# Tuning a minibinder against a valine--tRNA ligase

The target is valine--tRNA ligase from an unclassified Mesorhizobium, possibly just one domain of it.

Target sequence: MARVEAISLLDAAPREPPKSSSTRQRICLALGSLIDLSAEKARLEKAIAKTEQEIARIAGKLSNEKFVANANPDLVAAERERLGELEGQNARLKIALARICVAG

Starting binder sequence: DYTLEEVLRLLDNFDLGKNGIVMITVSKDDDDPTIYVDFLNKKGDIKEVTIPIEGKSEEEIKEIVKKIIKKAESLGVEVIVNIIP

Co-folded model of the target and the binder:
């Protein structure tokens, strides 16, 4: 039942497994972790999809040379900063999802 | 959120100047499909408005975009369509 521990480690920040005293406890925890894991996977997939849509929208604006050349430089810089933040967020979400998919 | 008619009126009344650009972005997000219309005015400021398109067919969406393009071109404003992959 090593997969229960791998699942818990992959999702560690907001949740810690209860202490286990027996193999029967670990089997029940594994089933509960699977239910939580399904909901967490769905949540991550939705967050990734939403984040990727926003990335594409901002990156599309920034890829147009005429738009960038004529826009206020401070506004362009704010959009680039926003894009970088979203790309970092998306990368973290994908890592979290990949850890869940390996475990499950 | 704006209707197409409100966006067309905004184009009539917005001072876009000789550097004016209108960028149209179509987002087909499953939860909130939206057309984004970004106005770049002569001072380099950006104003963004949205047209919700939930329930609209691809042909209806194309027609909305074509009407915005036609209006902007009649005013001498450059139009850019930003395609989300």
């Amino acid at each position: 039942m090593a997969r229960v521990e791998a699942i818990s480690l992959l999702d560690a920040a907001p949740r810690e497994p209860p202490k286990s005293s027996s193999t029967r406890q670990r089997i029940c925890l594994a089933l509960g972790s699977l239910i939580d894991l399904s909901a967490e996977k769905a949540r991550l997939e939705k967050a990734i999809a939403k984040t990727e849509q926003e990335i594409a929208r901002i990156a599309g604006k920034l890829s147009n040379e005429k738009f960038v050349a004529n826009a206020n430089p401070d506004l362009v810089a704010a959009e680039r900063e926003r894009l970088g933040e979203l790309e970092g967020q998306n990368a973290r979400l994908k890592i979290a999802l990949a850890r869940i998919c390996v475990a499950g | 959120d704006y209707t197409l008619e409100e966006v067309l009126r905004l184009l009539d009344n917005f001072d876009l100047g000789k550097n004016g650009i209108v960028m149209i972005t179509v987002s087909k997000d499953d939860d909130d499909p939206t057309i984004y219309v970004d106005f770049l005015n002569k001072k380099g400021d950006i104003k963004e408005v949205t047209i919700p398109i939930e329930g609209k067919s691809e042909e209806e969406i194309k027609e909305i975009v074509k009407k915005i393009i036609k209006k902007a071109e009649s005013l001498g404003v450059e139009v850019i369509v930003n395609i989300i992959p």

Every structure and binding outcome here comes from prediction, and none has been measured.

## 1. Met23Glu

Met23Glu is a poorer predicted binder than the starting design, which remains the running best. Met23, on the binder's first strand, lies against the target's Lys61, Asn64 and Phe67. With glutamate there, the binder cannot be placed reliably. A carboxylate could in principle pair with the lysine, but burying a charge beside an aromatic ring probably costs more than it returns.

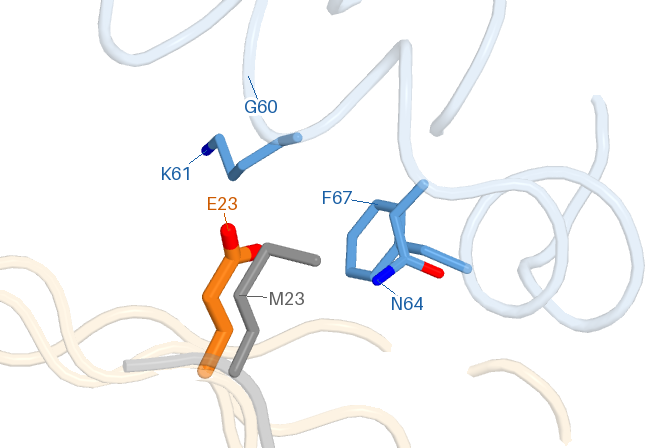
Met23Glu, with the old side chain in gray, the new one in orange, and target Gly60, Lys61, Asn64 and Phe67 in blue. The close-ups each come from a single predicted structure, whose polar contacts are dashed; the discussion ignores those that don't recur across predictions.

## 2. Leu40Tyr

Leu40Tyr underperforms badly in silico and is dropped. Leu40, on the binder's second strand, rests against target Asn70 and Ala71, where a helix gives way to a loop. The variant has no dependable binding arrangement, which suggests that a long, rigid phenol fits poorly where leucine sits.

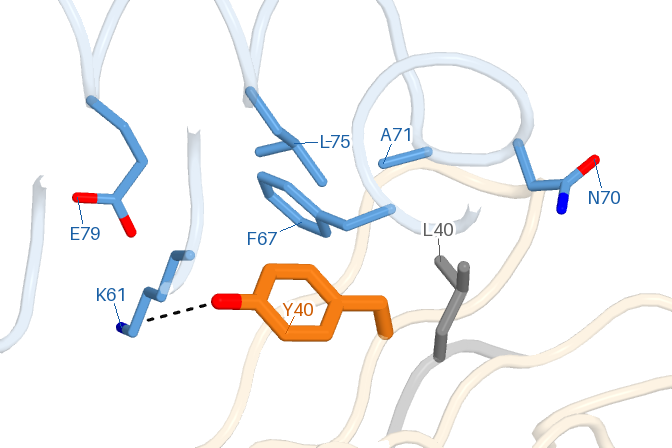
Leu40Tyr among target residues including Phe67, Asn70, Ala71 and Leu75.

## 3. Lys28Arg/Tyr36Phe/Pro85Leu

Lys28Arg/Tyr36Phe/Pro85Leu gives a poorer predicted binder and is set aside. On the binder's second strand, Phe36 meets target Arg57 as tyrosine does, despite lacking the hydroxyl. In the binder's loops, residue 28 still only grazes target Gln53, and residue 85 has no lasting contact either way. These contacts do not explain the decline.

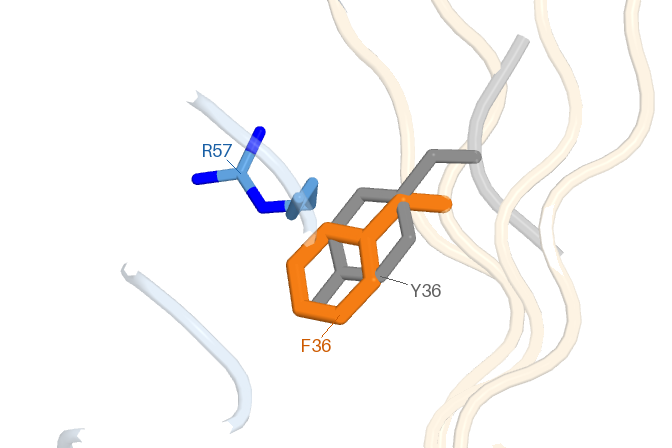
Tyr36Phe beside target Arg57.

## 4. Asn19Gln/Asp38Thr/Gly44Phe

Asn19Gln/Asp38Thr/Gly44Phe underperforms the running best in silico and is not kept. Beforehand, binder Asn19 skims target Asn70, while binder Asp38 forms a salt bridge with target Lys61 and touches Phe67. Gly44, on the binder's third strand, makes a backbone-to-backbone hydrogen bond with target Asn72.

The variant's placement is uncertain. Threonine removes the charge that suits the lysine, and phenylalanine may obstruct the close backbone approach that glycine allows, but no single substitution can be blamed.

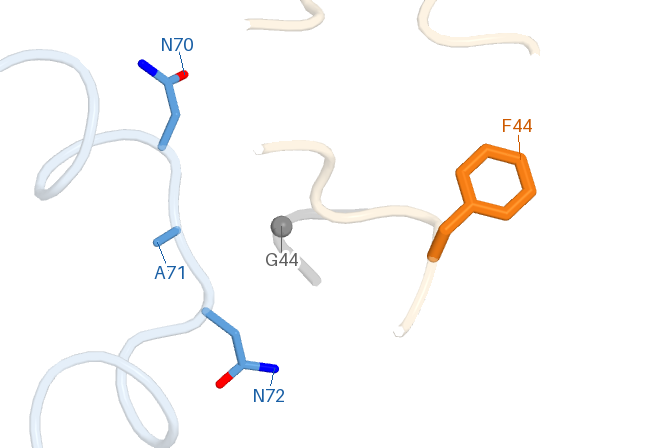
Gly44Phe, with the variant laid onto the earlier design's pose, near target Asn70, Ala71 and Asn72.

## 5. Ser27Val

Ser27Val is a far better predicted binder and becomes the running best. On the first strand, serine's hydrogen bond to target Gln53 gives way to valine packing against the same residue. Binder Asp38 and Ile84 gain packing with target Lys61 and Gln53, respectively, while binder Glu78 and Asn82 lose theirs with target Lys66 and Gly60.

Valine favors strands and can cover the methylene groups of a glutamine. Both effects plausibly outweigh a hydrogen bond that must compete with water.

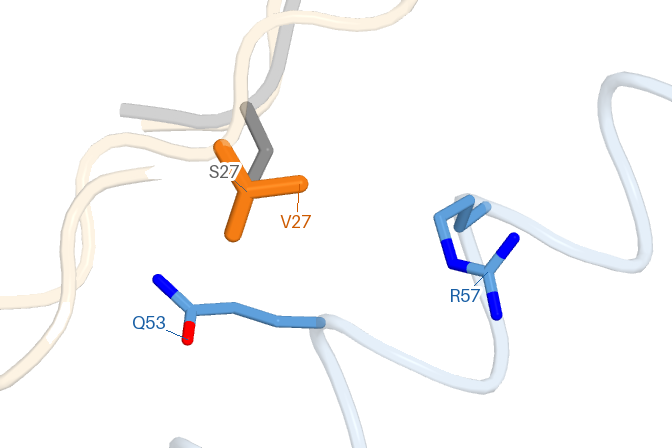
Ser27Val next to target Gln53 and Arg57.

## 6. Ile53Val/Leu75Tyr/Ile80Phe

Ile53Val/Leu75Tyr/Ile80Phe outperforms the running best in silico, so all three substitutions carry forward. On the fourth strand, binder Ile80 only brushes target Asn64, whereas the larger Phe80 settles against it. Binder Glu78 also recovers its packing with target Lys66.

Binder positions 53, in a loop, and 75, in the second helix, make no consistent target contact. The new ring at 80 is the most visible explanation, though effects on the binder's own fold could contribute.

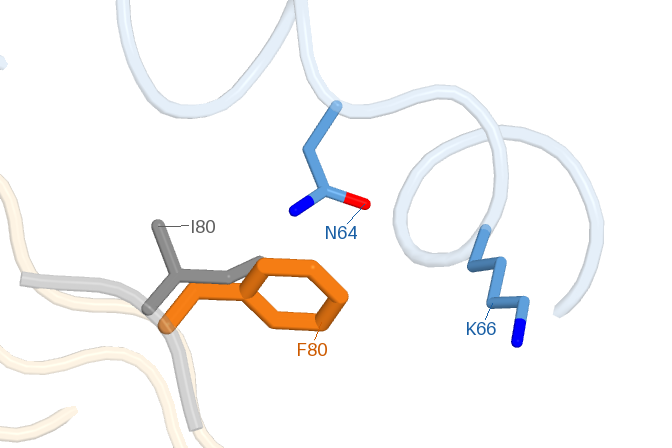
Ile80Phe beside target Asn64 and Lys66.

## 7. Lys67Arg

Lys67Arg leaves predicted binding about the same, and the running best keeps its lysine. This position on the binder's second helix does not steadily engage the target with either side chain. Exchanging one positive residue for another there would be expected to matter little.

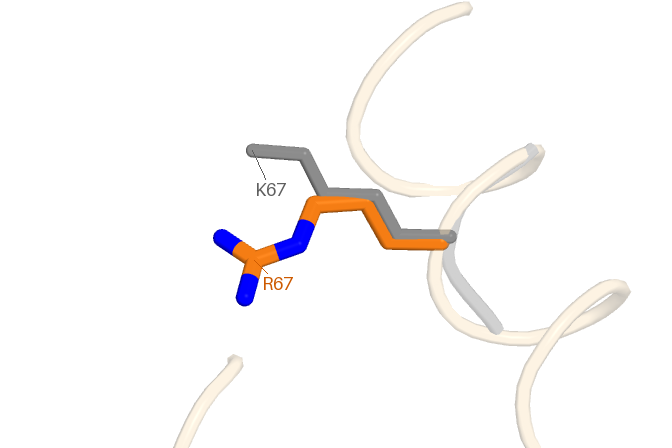
Lys67Arg on the binder, with no target residue close enough to be drawn.

## 8. Ile46Met

Ile46Met performs on a par with the running best in silico and is not adopted. From the third strand, binder Ile46 touches a nonpolar patch formed by target Phe67, Ala71 and Leu75. Methionine retains only the contact with Phe67. Its flexible, nonpolar chain may cover that ring well enough to compensate.

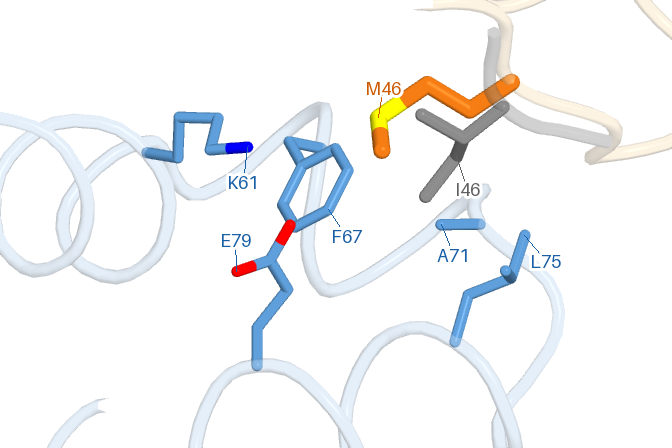
Ile46Met with nearby target residues including Phe67, Ala71 and Leu75.

## 9. Asp31Phe/Ile46Arg/Glu48Met

Asp31Phe/Ile46Arg/Glu48Met makes a far poorer predicted binder and is discarded. In the running best, binder Asp31 pairs with target Lys46, and binder Glu48 with target Arg57 and Lys61. Binder Ile46 covers the nonpolar patch around target Phe67.

No trustworthy complex emerges for the variant. It removes acids that face positive residues and puts a positive charge against a hydrophobic surface, and any of these mismatches could contribute.

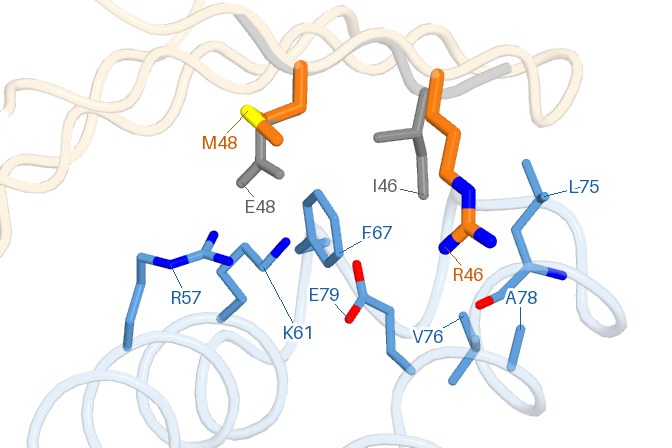
Ile46Arg/Glu48Met, with the variant laid onto the earlier design's pose, near target Arg57, Lys61, Phe67 and Leu75.

## 10. Thr25Ser/Asp31Glu/Pro85Arg

With Thr25Ser/Asp31Glu/Pro85Arg, the design is a better predicted binder and takes over as the running best. In a binder loop, Glu31 preserves the salt bridge to target Lys46 and adds packing against it. Nearby, binder Asp32 gains a salt bridge with target Lys50, and binder Asp29 comes to rest on target Gln53.

Binder Ser25 touches target Arg57 as threonine does, while the binder's last residue trades a backbone hydrogen bond to target Gln53 for a glancing contact. Glutamate's extra methylene may help the acidic loop sit against the lysines, although this variant does not isolate it.

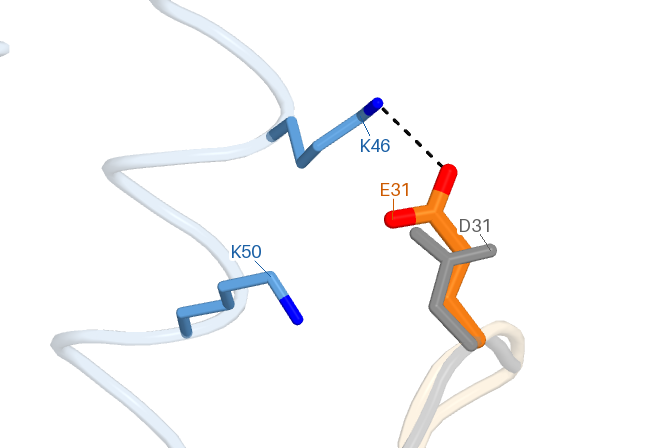
Asp31Glu near target Lys46 and Lys50.

## 11. Phe80Tyr

Predicted binding is essentially unchanged by Phe80Tyr, so phenylalanine stays. Either ring lies against target Asn64 from the binder's fourth strand. The added hydroxyl appears neither to help nor to interfere, suggesting that the ring supplies the contact.

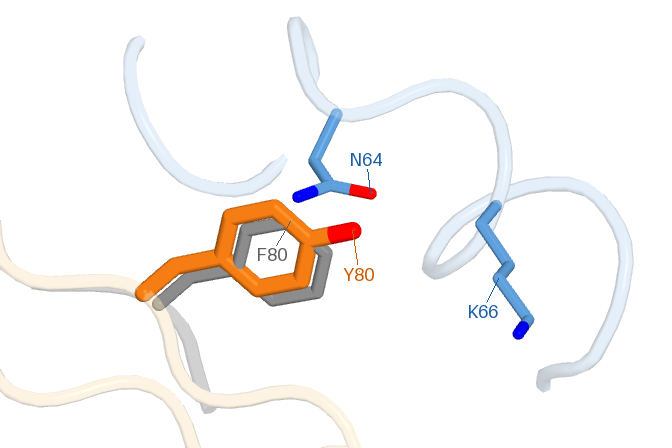
Phe80Tyr alongside target Asn64 and Lys66.

## 12. Lys28His/Asp29Trp/Glu31Asp

Lys28His/Asp29Trp/Glu31Asp underperforms in silico, and the running best stands. Binder His28 gains a backbone hydrogen bond to target Gln53, binder Trp29 spreads over target Lys50, Gln53 and Glu54, and binder Val27 reaches target Arg57.

However, binder positions 29 and 32 lose their salt bridges to target Lys50, and the shortened Asp31 no longer holds target Lys46. In this loop, added surface contact seems a poor exchange for charge pairing.

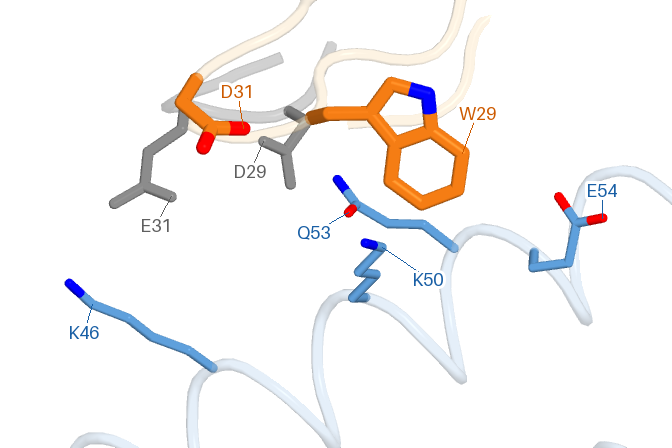
Asp29Trp/Glu31Asp with target Lys46, Lys50, Gln53 and Glu54.

## 13. Asp32Glu

Asp32Glu is a comparable predicted binder and is not carried forward. Both acids form a salt bridge from the binder's loop to target Lys50. At this position, the pairing apparently tolerates either side-chain length.

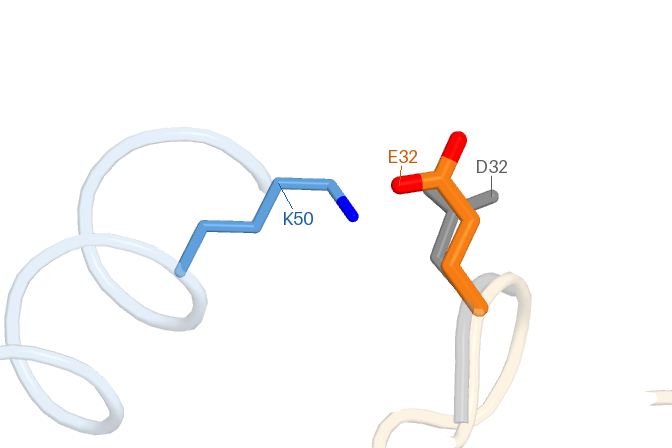
Asp32Glu beside target Lys50.

## 14. Val27Met/Asp45Gly/Ile46Leu

Val27Met/Asp45Gly/Ile46Leu underperforms by a wide margin in silico and is dropped. Binder Met27 reaches target Arg57 as well as Gln53, but binder Asp29 loses its packing with Gln53, and binder Asp32 its bridge to target Lys50. On the binder's third strand, Gly45 gives up a faint contact with target Leu75, and Leu46 keeps only target Phe67.

Ile46Met narrows the contacts in the same way without penalty, so that alone is an unlikely cause. Methionine at 27 may displace the acidic loop, or glycine may loosen the strand.

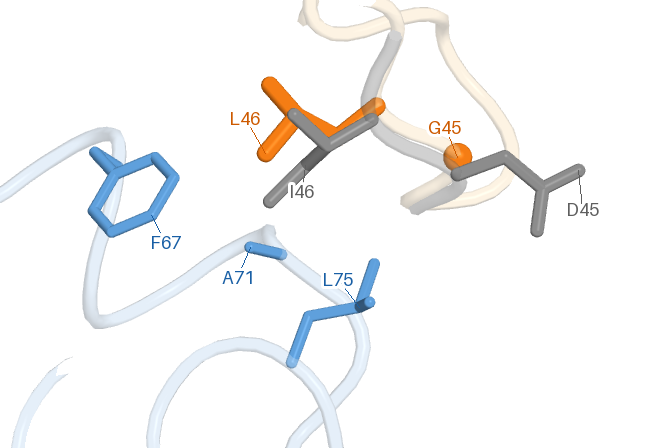
Asp45Gly/Ile46Leu near target Phe67, Ala71 and Leu75.

## 15. Ile21Trp/Ile46Val/Ile84Leu

Ile21Trp/Ile46Val/Ile84Leu yields a much poorer predicted binder, leaving the running best in place. On the first strand, binder Ile21 touches only target Lys66. Tryptophan also reaches target Lys61, Asn64 and Phe67 and hydrogen-bonds to Asn64, but binder Met23 loses Asn64 and Phe67, as though crowded out.

Binder Val46 lets go of target Ala71, and binder Leu84 of target Gln53 and Ala56. A new salt bridge from binder Asp38 to target Arg57 evidently does not offset the combined losses.

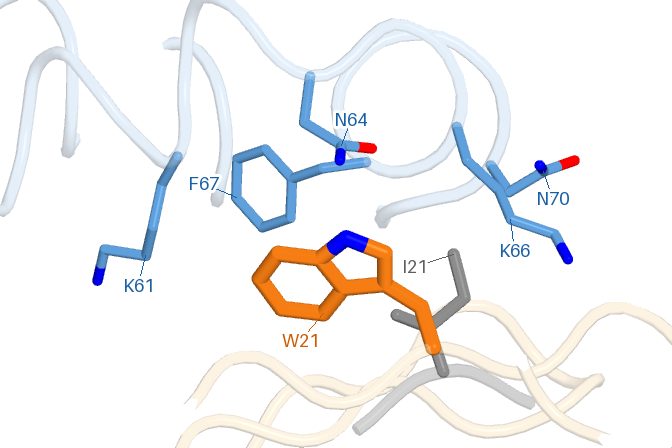
Ile21Trp among target Lys61, Asn64, Lys66, Phe67 and Asn70.

## 16. Glu31Asp/Tyr36Ala/Arg85Ala

Glu31Asp/Tyr36Ala/Arg85Ala is a poorer predicted binder and is not retained. Binder Asp31 keeps the salt bridge to target Lys46 but loses the packing. Binder Ala36 still meets target Arg57, and binder Ala85 still grazes target Gln53.

Binder Met23 loses target Phe67, although binder Asp29 gains a hydrogen bond to target Gln53, and binder Asp38 adds a bridge to target Arg57 and packing with Lys61. The smaller side chains probably bury less surface, but their effects cannot be separated.

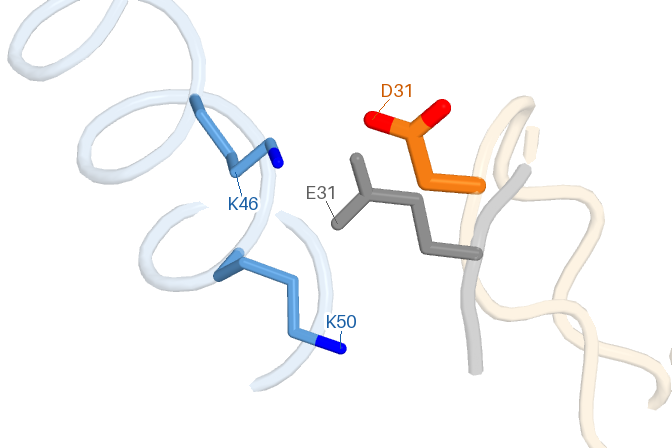
Glu31Asp next to target Lys46 and Lys50.

## What the predictions favor

The overall best is variant 10, a far better predicted binder than the start, with a confidently modelled interface. It carries Thr25Ser/Ser27Val/Asp31Glu/Ile53Val/Leu75Tyr/Ile80Phe/Pro85Arg.

Final binder sequence: DYTLEEVLRLLDNFDLGKNGIVMISVVKDDEDPTIYVDFLNKKGDIKEVTIPVEGKSEEEIKEIVKKIIKKAESYGVEVFVNIIR

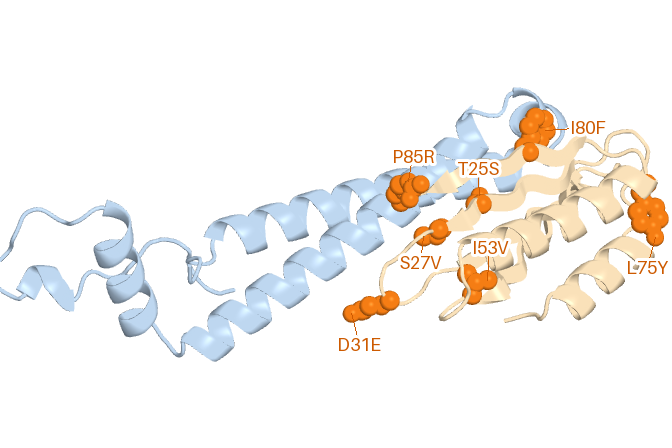
The whole final complex, with the target in pale blue, the binder in pale orange, and side chains that differ from the start as orange spheres.

The predictions favor a binder sheet that presents medium-sized nonpolar side chains, Met23, Leu40 and Ile46, around target Phe67, with methionine tolerated at 46. Beside them, binder Gly44 bonds to the backbone of target Asn72. Valine at binder position 27, facing target Gln53, is the only gain traced to a single substitution. Either phenylalanine or tyrosine at binder position 80 suits target Asn64, while binder Ser25, Tyr36 and Ile84 lie along target Arg57.

The target's positive residues call for acids. Binder Glu31 pairs with target Lys46, binder Asp29 and Asp32 with target Lys50, binder Asp38 with target Lys61, binder Glu48 with target Arg57 and Lys61, and binder Glu78 with target Lys66.

On the binder, the predictions argue directly against glutamate at 23 and tyrosine at 40. With less certainty, because the substitutions come in groups, they disfavor removing the paired acids, shortening 31 or 36, placing arginine at 46 or glycine at 45, and adding bulk at 21, 27, 29 or 44. A larger side chain can gain contacts while its neighbors lose theirs, so the predictions favor substitutions that preserve the surrounding packing and charge pairs.